Researcher: How does a minibinder hold on to a site made largely of loops, where an exposed tryptophan and methionines lie among charged side chains? The target is thioredoxin from a flowering plant.

Target sequence: MGSSLSSSSTGDSSESSRVQAIHSSGEWRNHFNSLKNSSQLIVIDFTATWCGPCKMMAPIFADLAEKFTDVVFVKIDVDELMDVSREFGVQAMPTFVLLKQGKEVDKVVGAKKDELEKKIEMHRTPGC

Starting binder: MSEDEEIERIVEEAERALRRGAPLEELRRIARRMGELGGLEGDENFRLAMERAGASKLEMMIRSFVPFFREVLRRRRRARRRARQ

Modeller: It has to cover nonpolar surface while accommodating polar neighbors. The starting binder uses a loop and helices 3 and 4. All structures and outcomes here are model predictions, not measurements. Each variant is compared with the incumbent, the best design so far.

Researcher: Take G42→H with N45→D. Loop residue G42 has no steady contact, and N45, in helix 3, touches target T49.

Modeller: This variant outperforms the start in silico and becomes the incumbent. D45 still meets T49, and H42 finds no steady partner. A negative charge may suit nearby target K55, but neither replacement is tested alone.

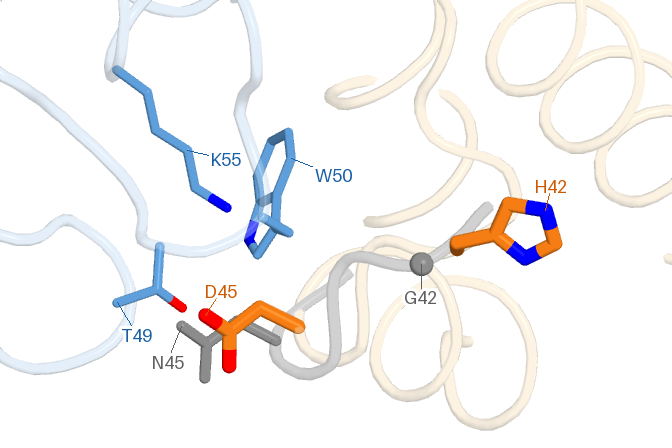
N45→D and G42→H, with old side chains gray, new ones orange, and target T49, W50 and K55 blue. Only one of the repeated predictions is pictured each time, with dashes for its possible hydrogen bonds; only those that persist from model to model count as bonds in the text.

Researcher: What about D45→K with K57→R? D45 touches target T49, while K57, in helix 4, lies against target W50 and forms a salt bridge with D79.

Modeller: A large predicted loss, with no reliable placement of the binder. Reversing the charge near target K55 may hurt, as may arginine's broader tip.

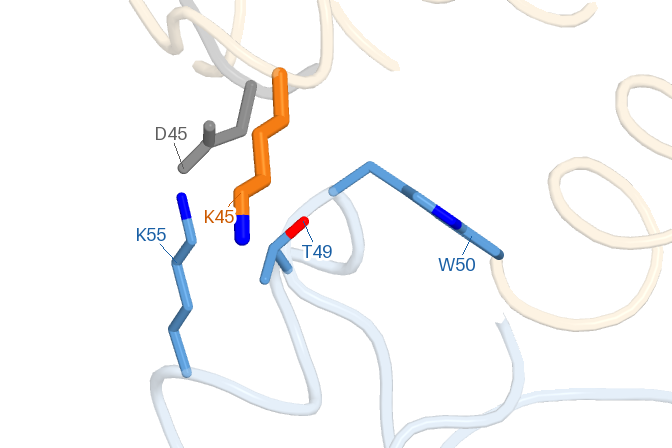
D45→K, laid onto the earlier pose, with target T49, W50 and K55.

Researcher: And R32→V, E51→A and F68→L? Only F68, in helix 4, has steady contacts, with target P53 and M56.

Modeller: It is far inferior by the score, and its docking is uncertain. Losing the aromatic ring is a plausible cause, though the other replacements could affect the fold.

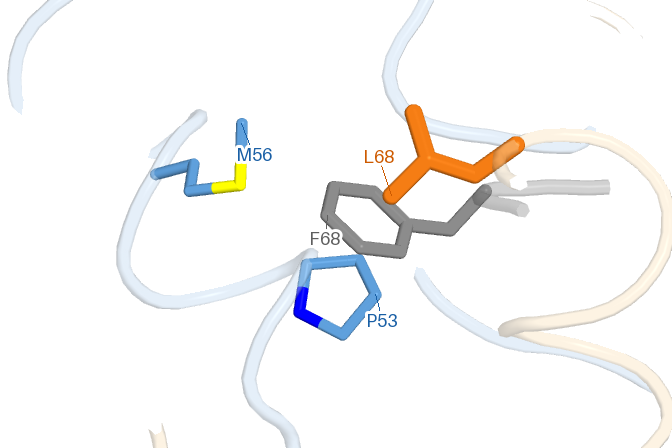
F68→L with target P53 and M56.

Researcher: G38→V changes a helix 2 glycine with no steady target contact.

Modeller: The variant underperforms badly in silico. V38 gains no partner, and binder L40 loses target G52. Valine may distort the adjoining loop.

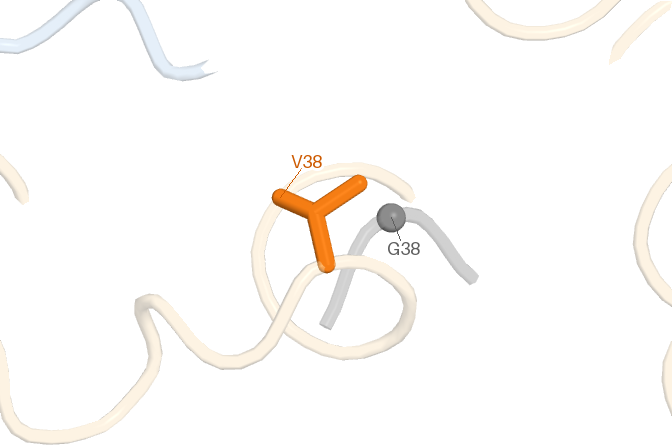
G38→V, with no target residue close enough to draw.

Researcher: Consider D45→Y with K57→N, changing the residue on target T49 and the one on target W50 and D79.

Modeller: It is much less likely to bind, by the model, and has no dependable pose. Asparagine cannot form lysine's salt bridge, and tyrosine may be too bulky.

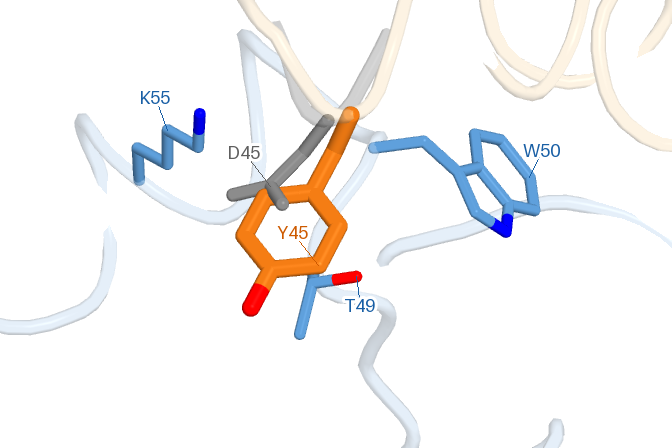
D45→Y, laid onto the earlier pose, with target T49, W50 and K55.

Researcher: How about M61→R with F68→M? In helix 4, M61 rests on target W50, and F68 on P53 and M56.

Modeller: This is expected to be a far weaker binder, and its placement is unresolved. Putting a charge into a nonpolar contact and removing a ring could both contribute.

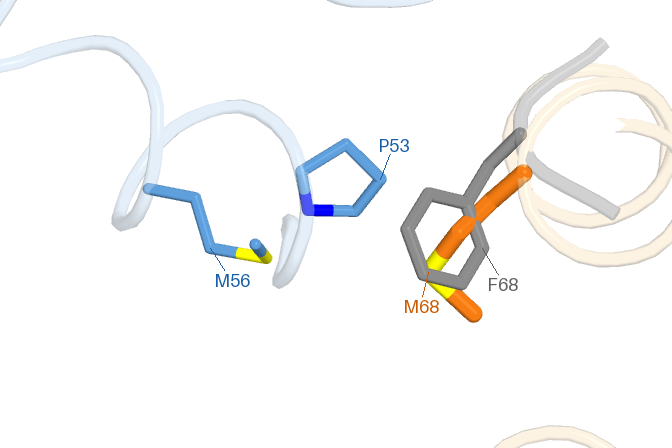
F68→M with target P53 and M56.

Researcher: R63, in helix 4, lies along target Q91 and A92. What does R63→V do?

Modeller: It brings a large predicted loss, leaving no trustworthy pose. Short, branched valine probably cannot match arginine's reach.

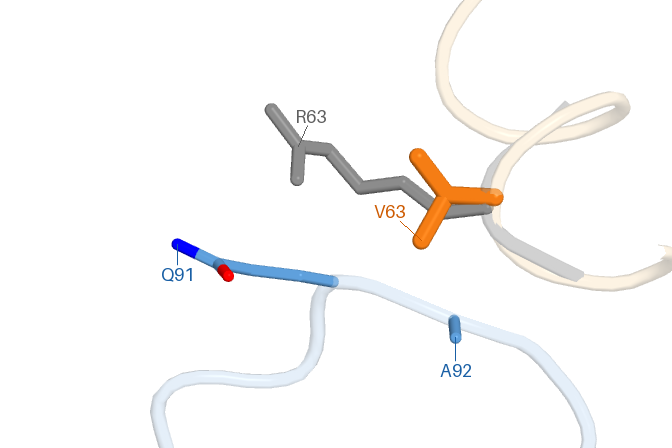
R63→V with target Q91 and A92.

Researcher: And D45→W, M60→Q and R63→S? D45 meets target T49, M60 in helix 4 meets W50, Q91 and M93, and R63 meets Q91 and A92.

Modeller: Far inferior by the score, with no clear docking. Several contacts change together, so the blame cannot be assigned.

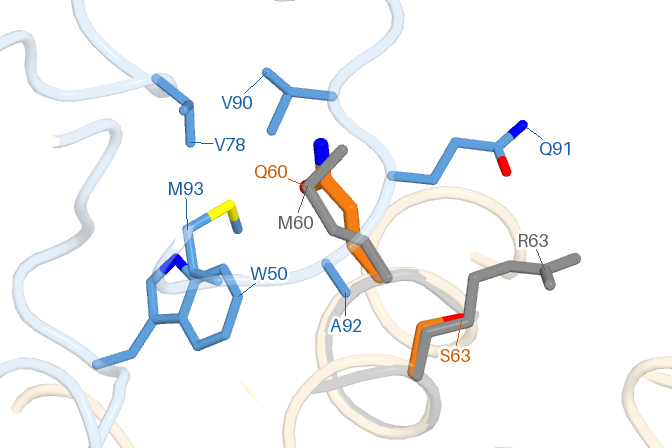
M60→Q and R63→S, laid onto the earlier pose, with target W50, Q91, A92 and M93.

Researcher: D45→E lengthens the acid beside target T49.

Modeller: It underperforms in silico. E45 keeps T49 and adds a salt bridge to target K55, so the contacts do not explain the loss. An extra ion pair does not guarantee a better design.

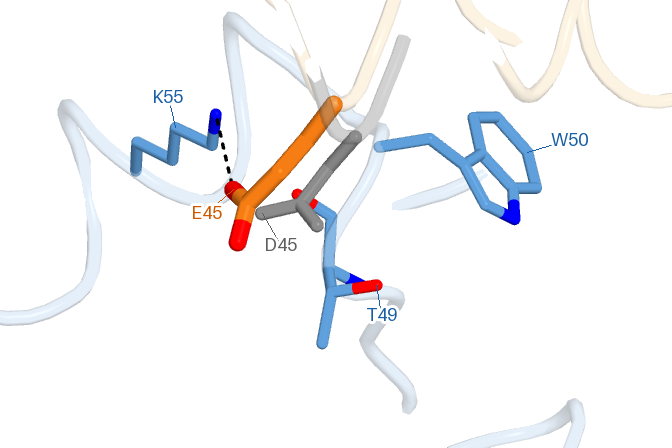
D45→E with target T49, W50 and K55.

Researcher: What of A49→L, M61→E and S64→M? A49, in helix 3, and M61 touch target W50. S64, in helix 4, touches target M93 and hydrogen-bonds to its backbone.

Modeller: The model finds binding much less likely and cannot place the binder reliably. Methionine lacks serine's hydroxyl, and glutamate may suit the tryptophan poorly, but no effect is isolated.

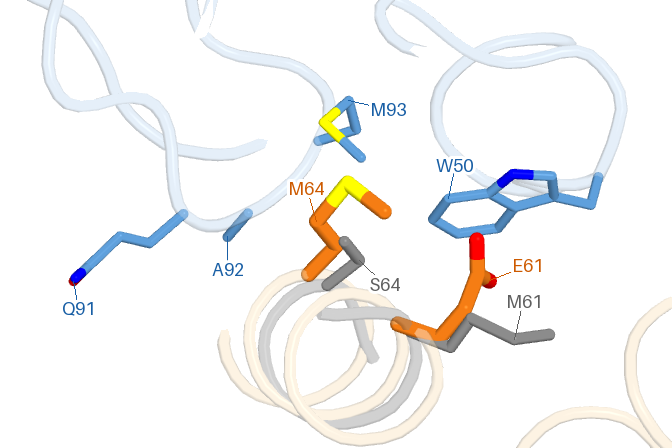
S64→M and M61→E, laid onto the earlier pose, with target W50 and M93.

Researcher: Take D45→I with F68→M, at the contacts with target T49 and with P53 and M56.

Modeller: A predicted loss. I45 keeps T49, but M68 only grazes P53. Binder L40 also loses target G52, and binder M60 loses target W50. The missing ring may loosen the wider interface, though isoleucine could contribute.

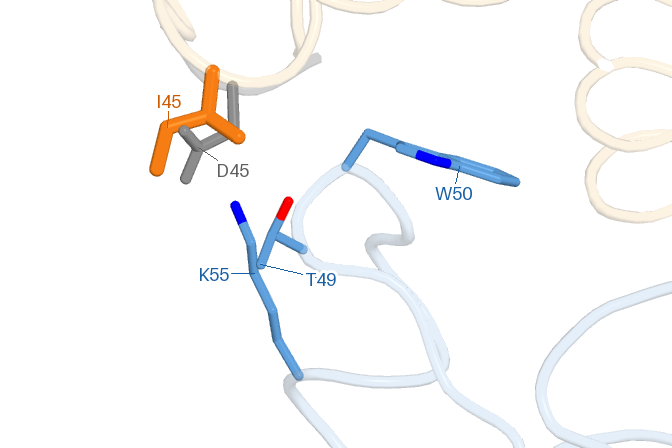
D45→I with target T49, W50 and K55.

Researcher: And D45→A, M60→N and F68→Y? The old residues respectively touch target T49, the W50, Q91 and M93 patch, and P53 with M56.

Modeller: It is expected to bind much more weakly, and its pose is uncertain. Added polarity at two largely nonpolar contacts is one possible reason.

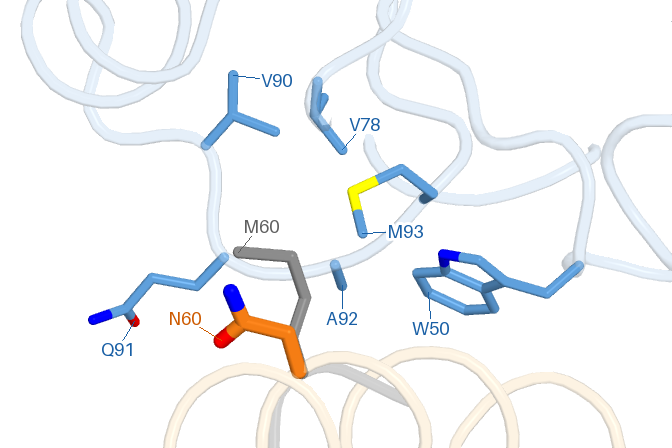
M60→N with target W50, Q91 and M93.

Researcher: R63→Q puts a neutral amide where arginine meets target Q91 and A92.

Modeller: That is inferior by the score. Q63 only brushes both residues. The loss is milder than with valine, consistent with reach mattering.

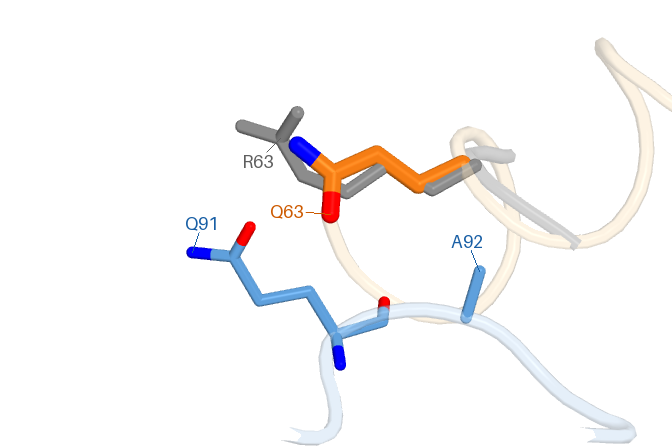
R63→Q with target Q91 and A92.

Researcher: What about M60→H alone, against target W50, Q91 and M93?

Modeller: A large predicted loss, without a credible pose. A rigid, polar ring probably fits this patch less well than flexible methionine.

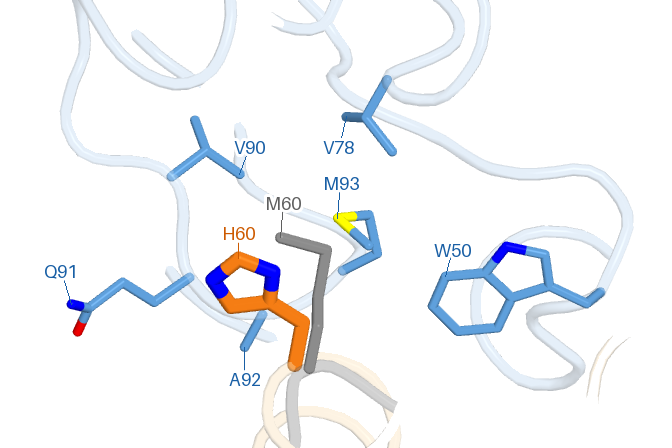
M60→H, laid onto the earlier pose, with target W50, Q91 and M93.

Researcher: D45→L makes the residue on target T49 nonpolar.

Modeller: It underperforms severely in silico, and the docking is unresolved. The position may prefer a small polar group, though that does not explain why the isoleucine variant suffers less.

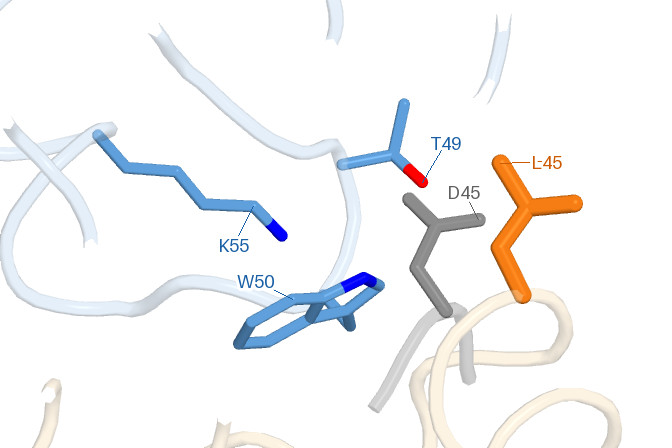
D45→L with target T49, W50 and K55.

Researcher: And A49→V with M60→L? Both old residues touch target W50, and M60 also reaches Q91 and M93.

Modeller: Far less likely to bind, by the model. Both positions keep their partners, yet binder L40 loses target G52. Branched side chains may alter how the binder sits.

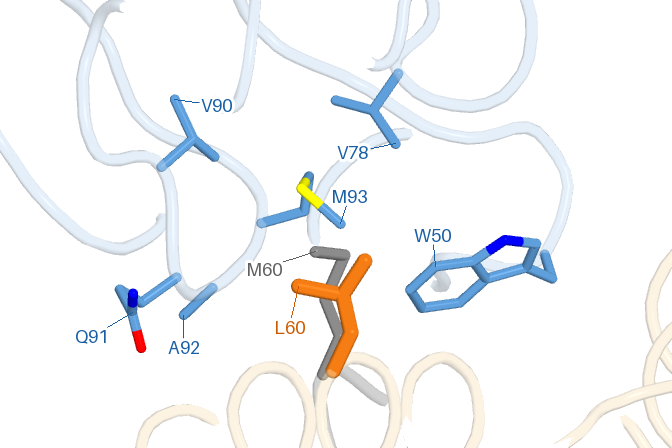
M60→L with target W50, Q91 and M93.

Researcher: Consider F46→L with R63→K. F46, in helix 3, skims target W50, while R63 meets Q91 and A92.

Modeller: This is expected to be a weaker binder. L46 skims target W50 and G52, K63 has no steady partner, and the pose shifts. Binder L40, D43 and F65 gain packing against target M56, K55 and G52, respectively. However, D45 leaves target T49, M60 leaves target M93, and S64 loses its hydrogen bond. The new contacts apparently do not compensate.

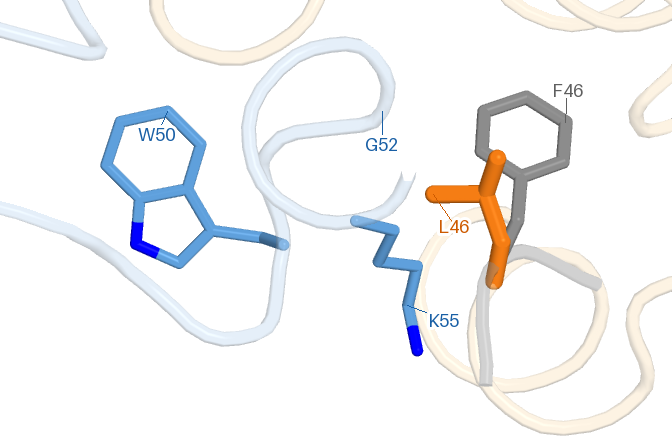
F46→L, with the old binder laid onto the new pose, and target W50, G52 and K55.

Researcher: What about L24→R in helix 2, A49→E, and R75→Q in helix 4? Only A49 has a steady contact, with target W50.

Modeller: The variant is superior by the score, and all three replacements enter the incumbent. E49 still lies against W50, though near the like charge of target D79, and R24 and Q75 have no steady partners. The contacts do not explain the gain.

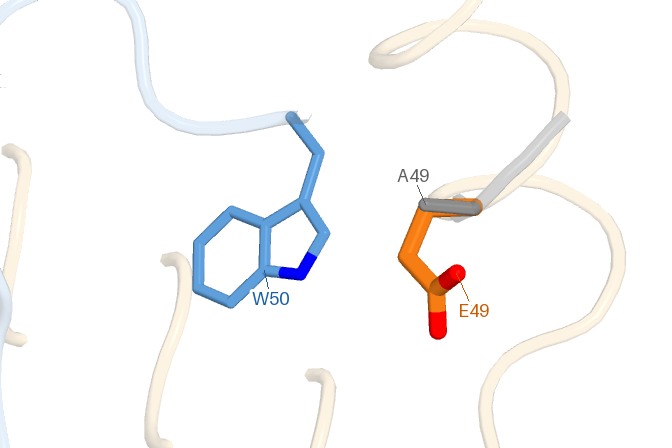
A49→E with target W50.

Researcher: P67→V changes a helix 4 proline with no steady target contact.

Modeller: A large predicted gain, making this the incumbent. V67 rests against target V109, while binder R63 loses target A92. Valine probably helps by adding a nonpolar contact and restoring the backbone NH that proline denies a helix.

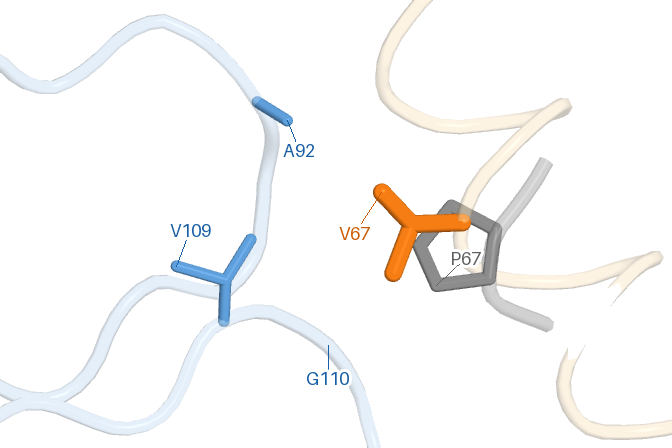
P67→V with target A92, V109 and G110.

Researcher: Which design is best overall?

Modeller: The one carrying L24→R, G42→H, N45→D, A49→E, P67→V and R75→Q. It far outperforms the start in silico. Its confidently predicted interface also has binder D45 paired with target K55, and binder E71 against target K112.

Final sequence: MSEDEEIERIVEEAERALRRGAPREELRRIARRMGELGGLEHDEDFRLEMERAGASKLEMMIRSFVVFFREVLRQRRRARRRARQ

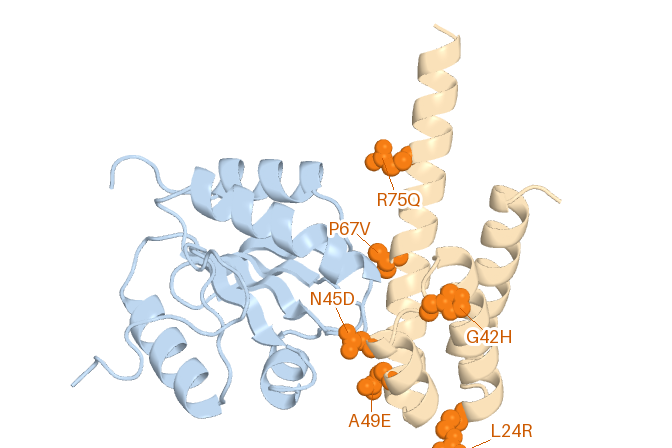
The final complex, with the target pale blue, the binder pale orange, and side chains that differ from the start as orange spheres.

Researcher: So what does this target want from a binder?

Modeller: The predictions favor surrounding target W50 with binder M60, M61, E49 and K57. Along helix 4, they favor serine at 64 for the target M93 backbone, arginine at 63 for Q91, valine at 67 for V109, and phenylalanine at 68 for P53 and M56. Binder D43 and the short acid D45 pair with target K55, and binder K57 pairs with target D79.

Single replacements support the choices at 45, 60, 63 and 67, and keeping G38, which may help hold binder L40 on target G52. The rest depends on contacts and combined changes. The predictions disfavor larger side chains at 45, polar ones at 60, shorter ones at 63 and proline at 67.